# Mutational analysis of a nanobody interface with an IclR-type helix-turn-helix protein

An arginine stands out on one strand of the target, an HTH iclR-type domain-containing protein from Halobacteria, offering both a charged tip and an aliphatic stem. Lysines and isoleucines accompany it on the strands, while the adjoining loops are rich in prolines and acidic residues.

The target sequence is: MGENRPRNDSGQYVTTRSPDDVLAAMEPLEPYTTGELADNLGWPRRTVYELLTTLEERGDVRKKKPEPRRAIWIRPEDTA

The starting nanobody is: EVQLVESGGGLVQAGGSLRLSCVASGITLSGRPIAWYRQPPGNERDWVATILSIRWSSADSVKGRFTVSRDNAKNTLYLQMNSLEPEDTATYYCWDFDNDIWGQGTLVTVSS

Structure prediction before any mutation:
């Protein structure tokens, strides 16, 4: 069990890039592709996709894939 | 079945105004993100505006000129386009994000 990243008491890793950073880069109701957000943030597309997936699981963004390799993400205004 | 039908397109002179309608059937429009997109001749579809509930947002290129509204009694979404420019020439579509359903489009031509 030789993990070298710090954890808090909840077992969470401390990260340098968070889902909230991605959310803050999104204008409410404006649709984005993963690539657009990655370009705007200057981050690898894979990293941004994983963070967007976390946001979707939290209910903070909605995802639609009108084409097999092109996800479109939207931050709903009321996120409820 | 969910259907969206756009109307209100036509030929208008630069500086003029036009109101587009998107009539929905099979669902109520409230509570779901509905977007307006446009496809200029020879180009890909561009985002114009999205409405969810009473809030809406629009692309920078149309801010201050286009507004979005809804009439729940008619299950209809409107795009009010003012100060039209030739660059606004396009086929305009509405899109139900949650169901991935597009309307057939309505053509807007802005002449100078």
């Amino acid at each position: 069990m030789g993990e070298n990243r710090p954890r808090n008491d909840s077992g969470q890793y401390v990260t340098t890039r968070s889902p909230d950073d991605v959310l803050a880069a999104m204008e409410p109701l404006e649709p984005y592709t993963t690539g657009e957000l990655a370009d705007n943030l200057g981050w690898p597309r894979r990293t941004v996709y994983e963070l967007l997936t976390t946001l979707e699981e939290r209910g903070d963004v909605r995802k639609k894939k009108p084409e097999p390799r092109r996800a479109i993400w939207i931050r709903p205004e009321d996120t409820a | 079945e969910v259907q969206l039908v756009e109307s209100g397109g036509g030929l208008v002179q630069a500086g003029g105004s036009l109101r587009l309608s998107c009539v929905a059937s099979g669902i109520t429009l409230s509570g779901r993100p509905i977007a307006w997109y446009r496809q200029p001749p020879g180009n890909e579809r561009d985002w114009v505006a999205t409405i969810l509930s009473i809030r809406w947002s629009s692309a920078d290129s149309v801010k201050g000129r286009f507004t979005v509204s809804r009439d729940n009694a008619k299950n209809t979404l409107y795009l009010q386009m003012n100060s039209l420019e030739p660059e606004d020439t396009a086929t305009y579509y509405c899109w139900d994000f949650d169901n991935d359903i597009w309307g057939q489009g309505t053509l807007v031509t802005v002449s100078s």

All structures and binding outcomes described here are computed, and none is measured experimentally. Numbering is sequential along each chain and follows no antibody scheme.

In the starting model, the binder's CDR3 covers the strands, with F97 across the strand residues and D98 paired with the arginine, target R62. CDR1 meets the same arginine through P33, CDR2 reaches target L29, P76 and E77, and framework W47 rests on target E30 and P31. Each mutant is compared with its parent, the best design so far. Mutations always refer to the binder.

## 1. T50V and D98T

With T50V and D98T, the modelled interaction gets much weaker. In the parent, T50 hydrogen-bonds to the backbone of target L29, and D98 forms a salt bridge with target R62. Valine lacks the hydroxyl and threonine the charge. The mutant cannot be placed reliably on the target, and this comparison does not separate the two changes.

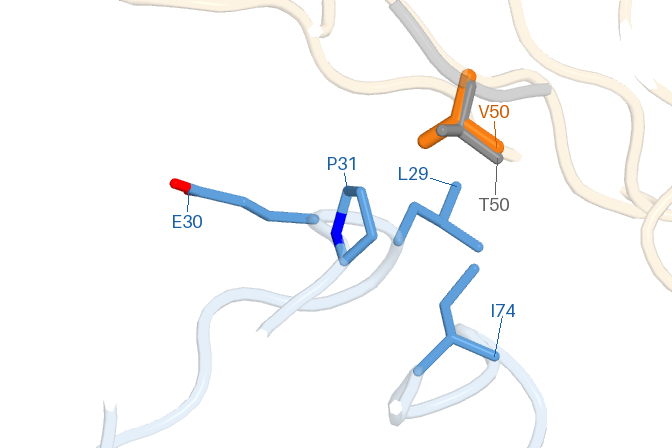
T50V is overlaid on the parent's pose near target L29, E30, P31 and I74, with the old side chain gray, the new one orange and target residues blue. These views use one predicted model apiece and draw its polar contacts as dashes; the description keeps to bonds found in a majority of the models.

## 2. F97Q

F97Q is strongly disfavored by the calculation. The parent's phenyl ring lies against target R62, K63, K64, I72 and I74, where isoleucines and the stems of basic residues offer a nonpolar surface. Glutamine yields no dependable binding geometry, probably because a flexible, polar amide cannot replace that broad packing.

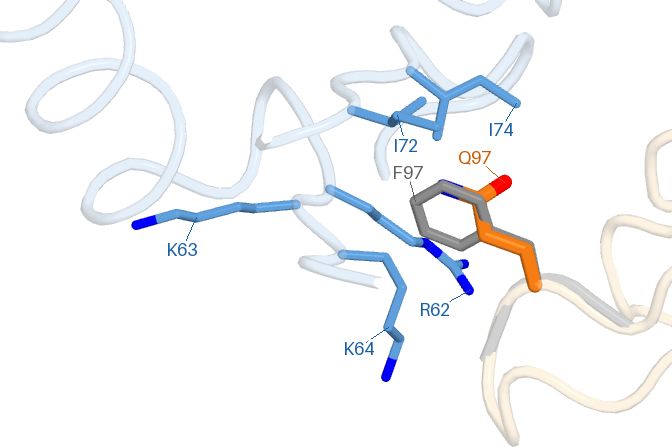
F97Q is superimposed on the parent's pose beside target R62, K63, K64, I72 and I74.

## 3. L52I and W56V

Combining L52I with W56V reduces predicted binding. Binder L52 originally sits against target L29 and P76, whereas W56 only grazes L29. The new β-branched side chains may fit CDR2 less well, but the mutant's placement is uncertain and neither mutation can be singled out.

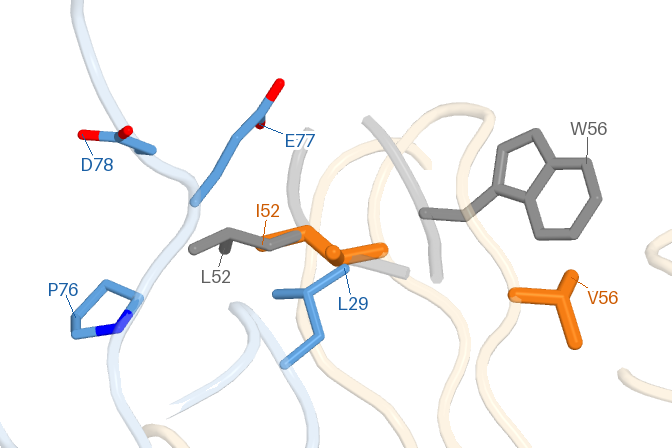
L52I and W56V are shown with target L29, P76, E77 and D78.

## 4. G31Q and D98T

The pairing of G31Q and D98T is predicted to be deleterious. Both positions lie near target R62, which G31 in CDR1 brushes and D98 engages by charge. The mutations add bulk at the first and neutralize the second, but without a trustworthy model of the complex the cause remains unresolved.

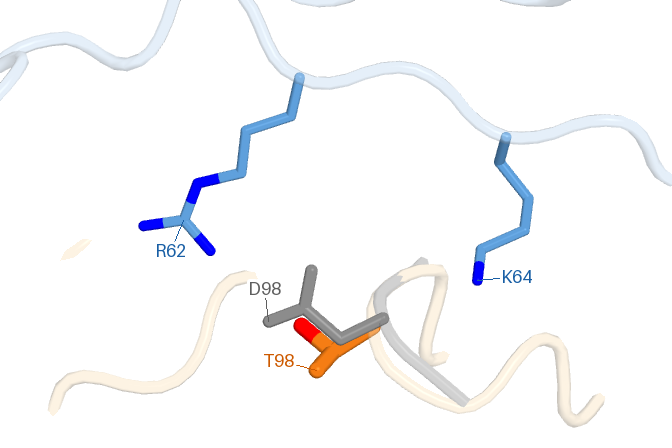
D98T is laid onto the parent's pose next to target R62 and K64.

## 5. P33I and S53R

P33I and S53R together are expected to enhance affinity greatly. Isoleucine keeps the proline's contact with target R62 and extends to I74. In CDR2, R53 forms a salt bridge with target E77, where serine had no lasting partner, and binder W95 gains packing against target P66. Nonpolar coverage and charge pairing plausibly both contribute, although their shares are unknown. This mutant becomes the parent.

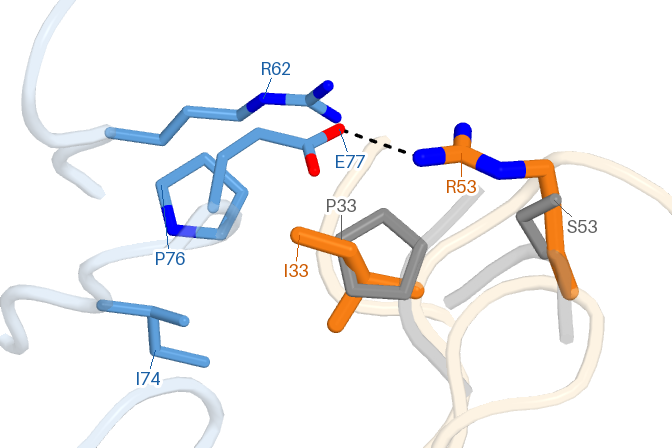
P33I and S53R appear with target R62, I74, P76 and E77.

## 6. L52Y

Predicted binding is improved by L52Y. Tyrosine preserves the leucine's packing against target L29 and P76, reaches E77 and hydrogen-bonds to R62. A ring tipped with a hydroxyl appears well suited to this junction between loop residues and the strand arginine. The mutation is carried forward.

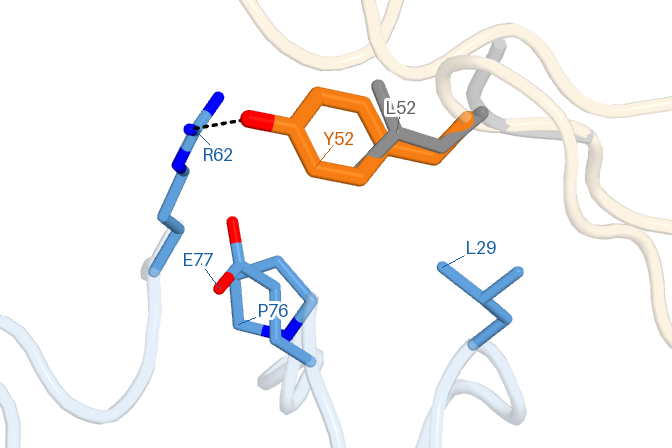
L52Y is drawn among target L29, R62, P76 and E77.

## 7. F97K

F97K makes the modelled interaction far weaker. The ring that spans the target's strand residues is removed, and no convincing complex emerges. The likely cause is again lost aromatic packing, here perhaps compounded by a positive charge beside target R62, K63 and K64.

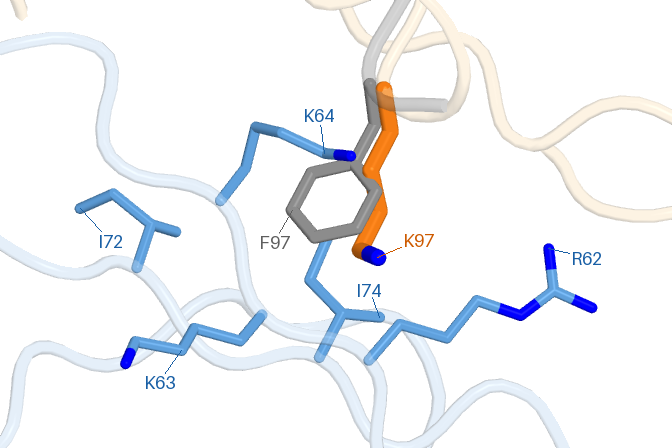
F97K is overlaid on the parent's pose with target R62, K63, K64, I72 and I74.

## 8. D98P and D100Y

The calculation disfavors D98P combined with D100Y. Proline retains a backbone hydrogen bond to target K64 but gives up the salt bridge with R62. Y100 keeps contact with target K64 and adds P66, while binder W95 loses its packing on both. The tyrosine may simply displace W95, or the proline may reshape CDR3.

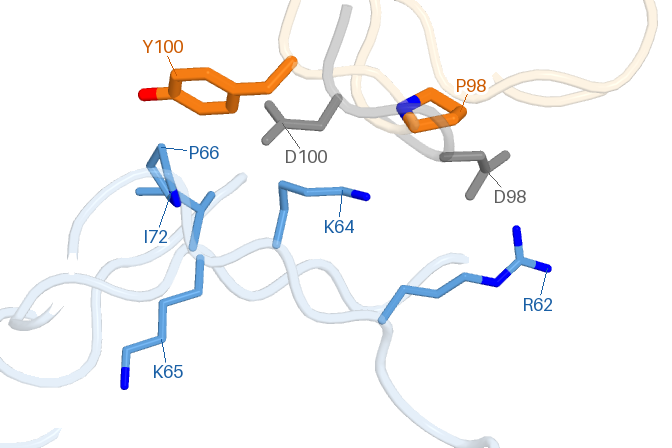
D100Y and D98P are shown beside target R62, K64, K65, P66 and I72.

## 9. R32D and D100N

R32D with D100N is predicted to be beneficial. Like the aspartate, N100 lies against target K64, but it also hydrogen-bonds to the backbone of K65, consistent with an amide's ability to act as a donor. Framework W102 gains contact with target P66. Binder position 32 has no persistent partner before or after, although its charge reversal could help indirectly near the basic strand. Both mutations enter the parent.

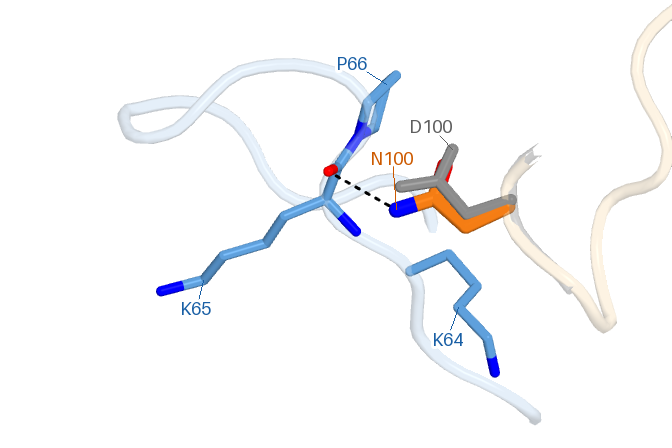
D100N appears with target K64, K65 and P66.

## 10. Y52D

Y52D is expected to reduce affinity. Aspartate still touches target L29 and hydrogen-bonds to the backbone of E77, but it loses R62 and P76 and brings its negative charge close to D78. Binder F97 also loses target I72. New contacts from binder I54, R55 and S57 apparently do not compensate for the missing ring and probable repulsion.

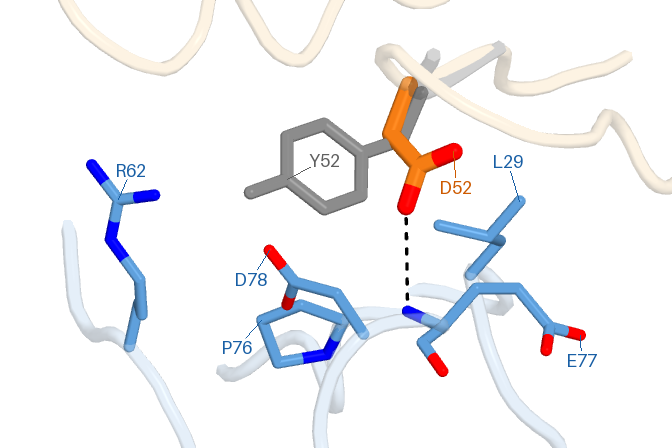
Y52D is drawn with target L29, R62, P76, E77 and D78.

## 11. D98T

On its own, D98T leaves predicted binding essentially unchanged. The salt bridge with target R62 gives way to a backbone hydrogen bond to K64, and binder I33 loses contact with target P76. The bridge thus seems dispensable in this parent. This points toward T50V and G31Q as the liabilities in mutants 1 and 4, although those have a different background. The parent keeps D98.

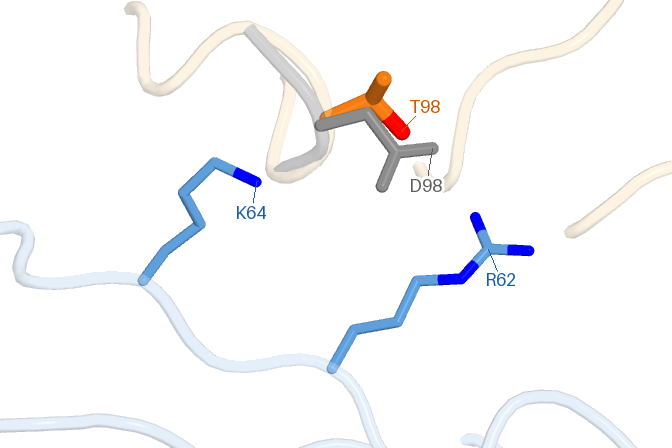
D98T is shown next to target R62 and K64.

## 12. I54E and S58Y

Together, I54E and S58Y are predicted to be roughly neutral. Neither CDR2 position engages the target consistently, before or after mutation, which probably explains why such different side chains are tolerated. Binder S57 gains packing against target L29 without evident benefit, and the parent is retained.

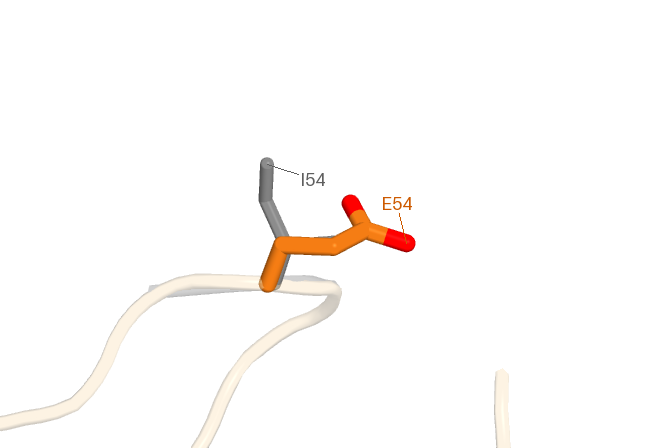
I54E is shown with no target residue near enough to be drawn.

## 13. S57K

With S57K, the modelled interaction stays about as strong. Serine only skims target P28 and L29, whereas lysine lies along E27 and E30. No salt bridge appears despite the complementary charges, and any gain may be offset by restraining a flexible side chain. The mutation is not kept.

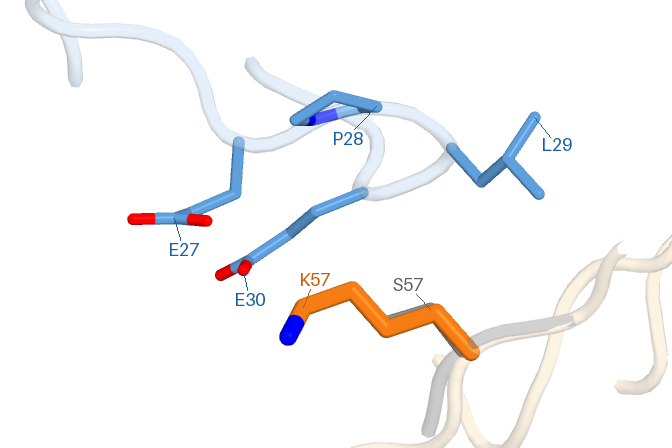
S57K appears beside target E27, P28, L29 and E30.

## 14. T50E and F97W

Predicted binding is sharply reduced by T50E and F97W. Glutamate replaces the small hydroxyl-bearing residue that bonds to the backbone of target L29, and tryptophan enlarges the ring seated on the strands. Either could disrupt a close fit, but the mutant has no well-defined pose, and tryptophan cannot be judged separately.

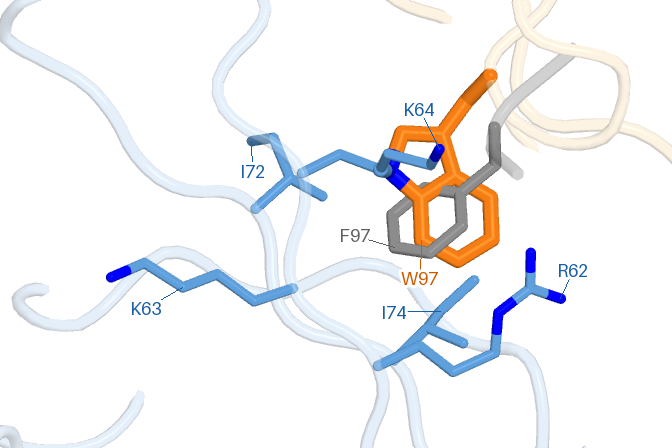
F97W is drawn with target R62, K63, K64, I72 and I74.

## 15. Y52K and F97L

The Y52K and F97L mutant is heavily disfavored by the calculation. K52 keeps target L29 and forms a salt bridge with E77, but loses R62 and P76. L97 packs against only target K64 and I74, adding a backbone hydrogen bond to K64. Binder I33, W95 and N100 also shed contacts, although R45 reaches target E67. The new charge pair seems a poor exchange for both aromatic rings.

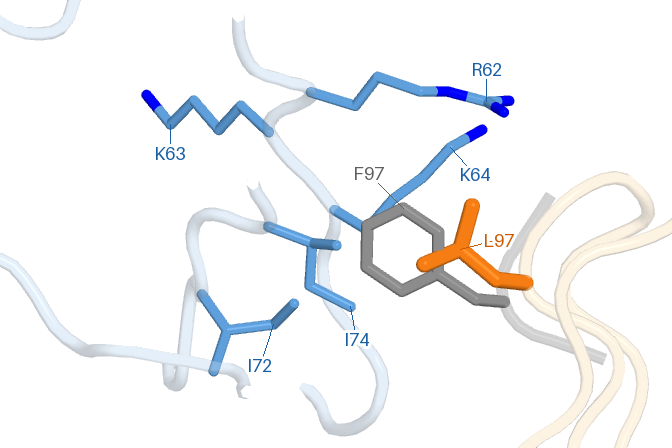
F97L is shown among target R62, K63, K64, I72 and I74.

## 16. I33V and F97L

I33V together with F97L is expected to reduce affinity substantially. Valine keeps target R62 but no longer reaches I74 or P76. Leucine keeps target R62, K64 and I74 but loses K63 and I72. Both replacements remain hydrophobic, suggesting that size and shape also matter, although their individual costs are unknown.

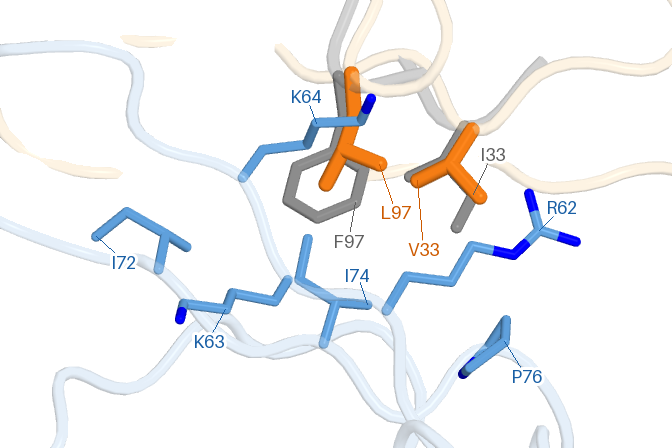
F97L and I33V appear with target R62, K63, K64, I72, I74 and P76.

## The resulting design and the target's preferences

The best design is mutant 9, which carries R32D, P33I, L52Y, S53R and D100N. Its interface is modelled with confidence, and its predicted binding is much improved over the start.

Its sequence is: EVQLVESGGGLVQAGGSLRLSCVASGITLSGDIIAWYRQPPGNERDWVATIYRIRWSSADSVKGRFTVSRDNAKNTLYLQMNSLEPEDTATYYCWDFDNNIWGQGTLVTVSS

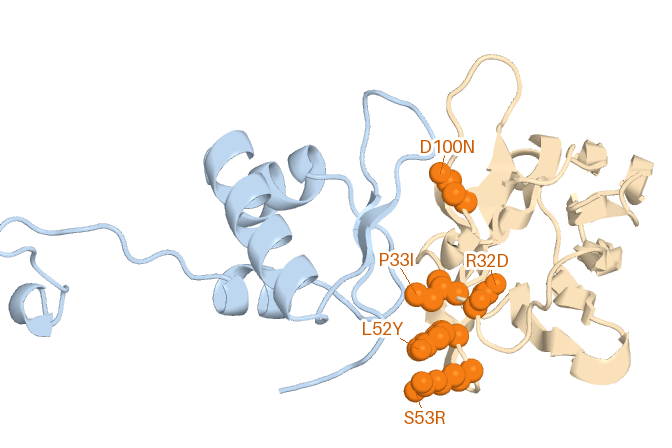
The final complex shows the target in pale blue and the binder in pale orange, with side chains that differ from the start as orange spheres.

The predictions favor a binder that covers the target's strands with closely fitting nonpolar side chains. Phenylalanine at binder position 97 is central, supported by isoleucine at 33 over target R62, I74 and P76, and by W95 over target K64, P66 and I72. At binder position 52, they favor tyrosine, which packs against the loops while hydrogen-bonding to target R62.

Around this core, the preferred design places T50 at the backbone of target L29, R53 opposite target E77, and N100 at the backbone of target K65. Support for these choices, as for I33 and D32, comes only from paired mutations. Framework W47 and W102 cover target prolines but remain untested. Binder positions 54, 57 and 58 tolerate the replacements tried, and 98 accepts threonine.

The calculations argue against polar or charged residues at binder position 97 and against aspartate at 52, near target D78. They also disfavor every combination tried that replaces T50 or puts leucine or tryptophan at 97. Although the site is rich in charged residues, the predictions favor charge pairing and hydrogen bonding as additions to intact aromatic packing.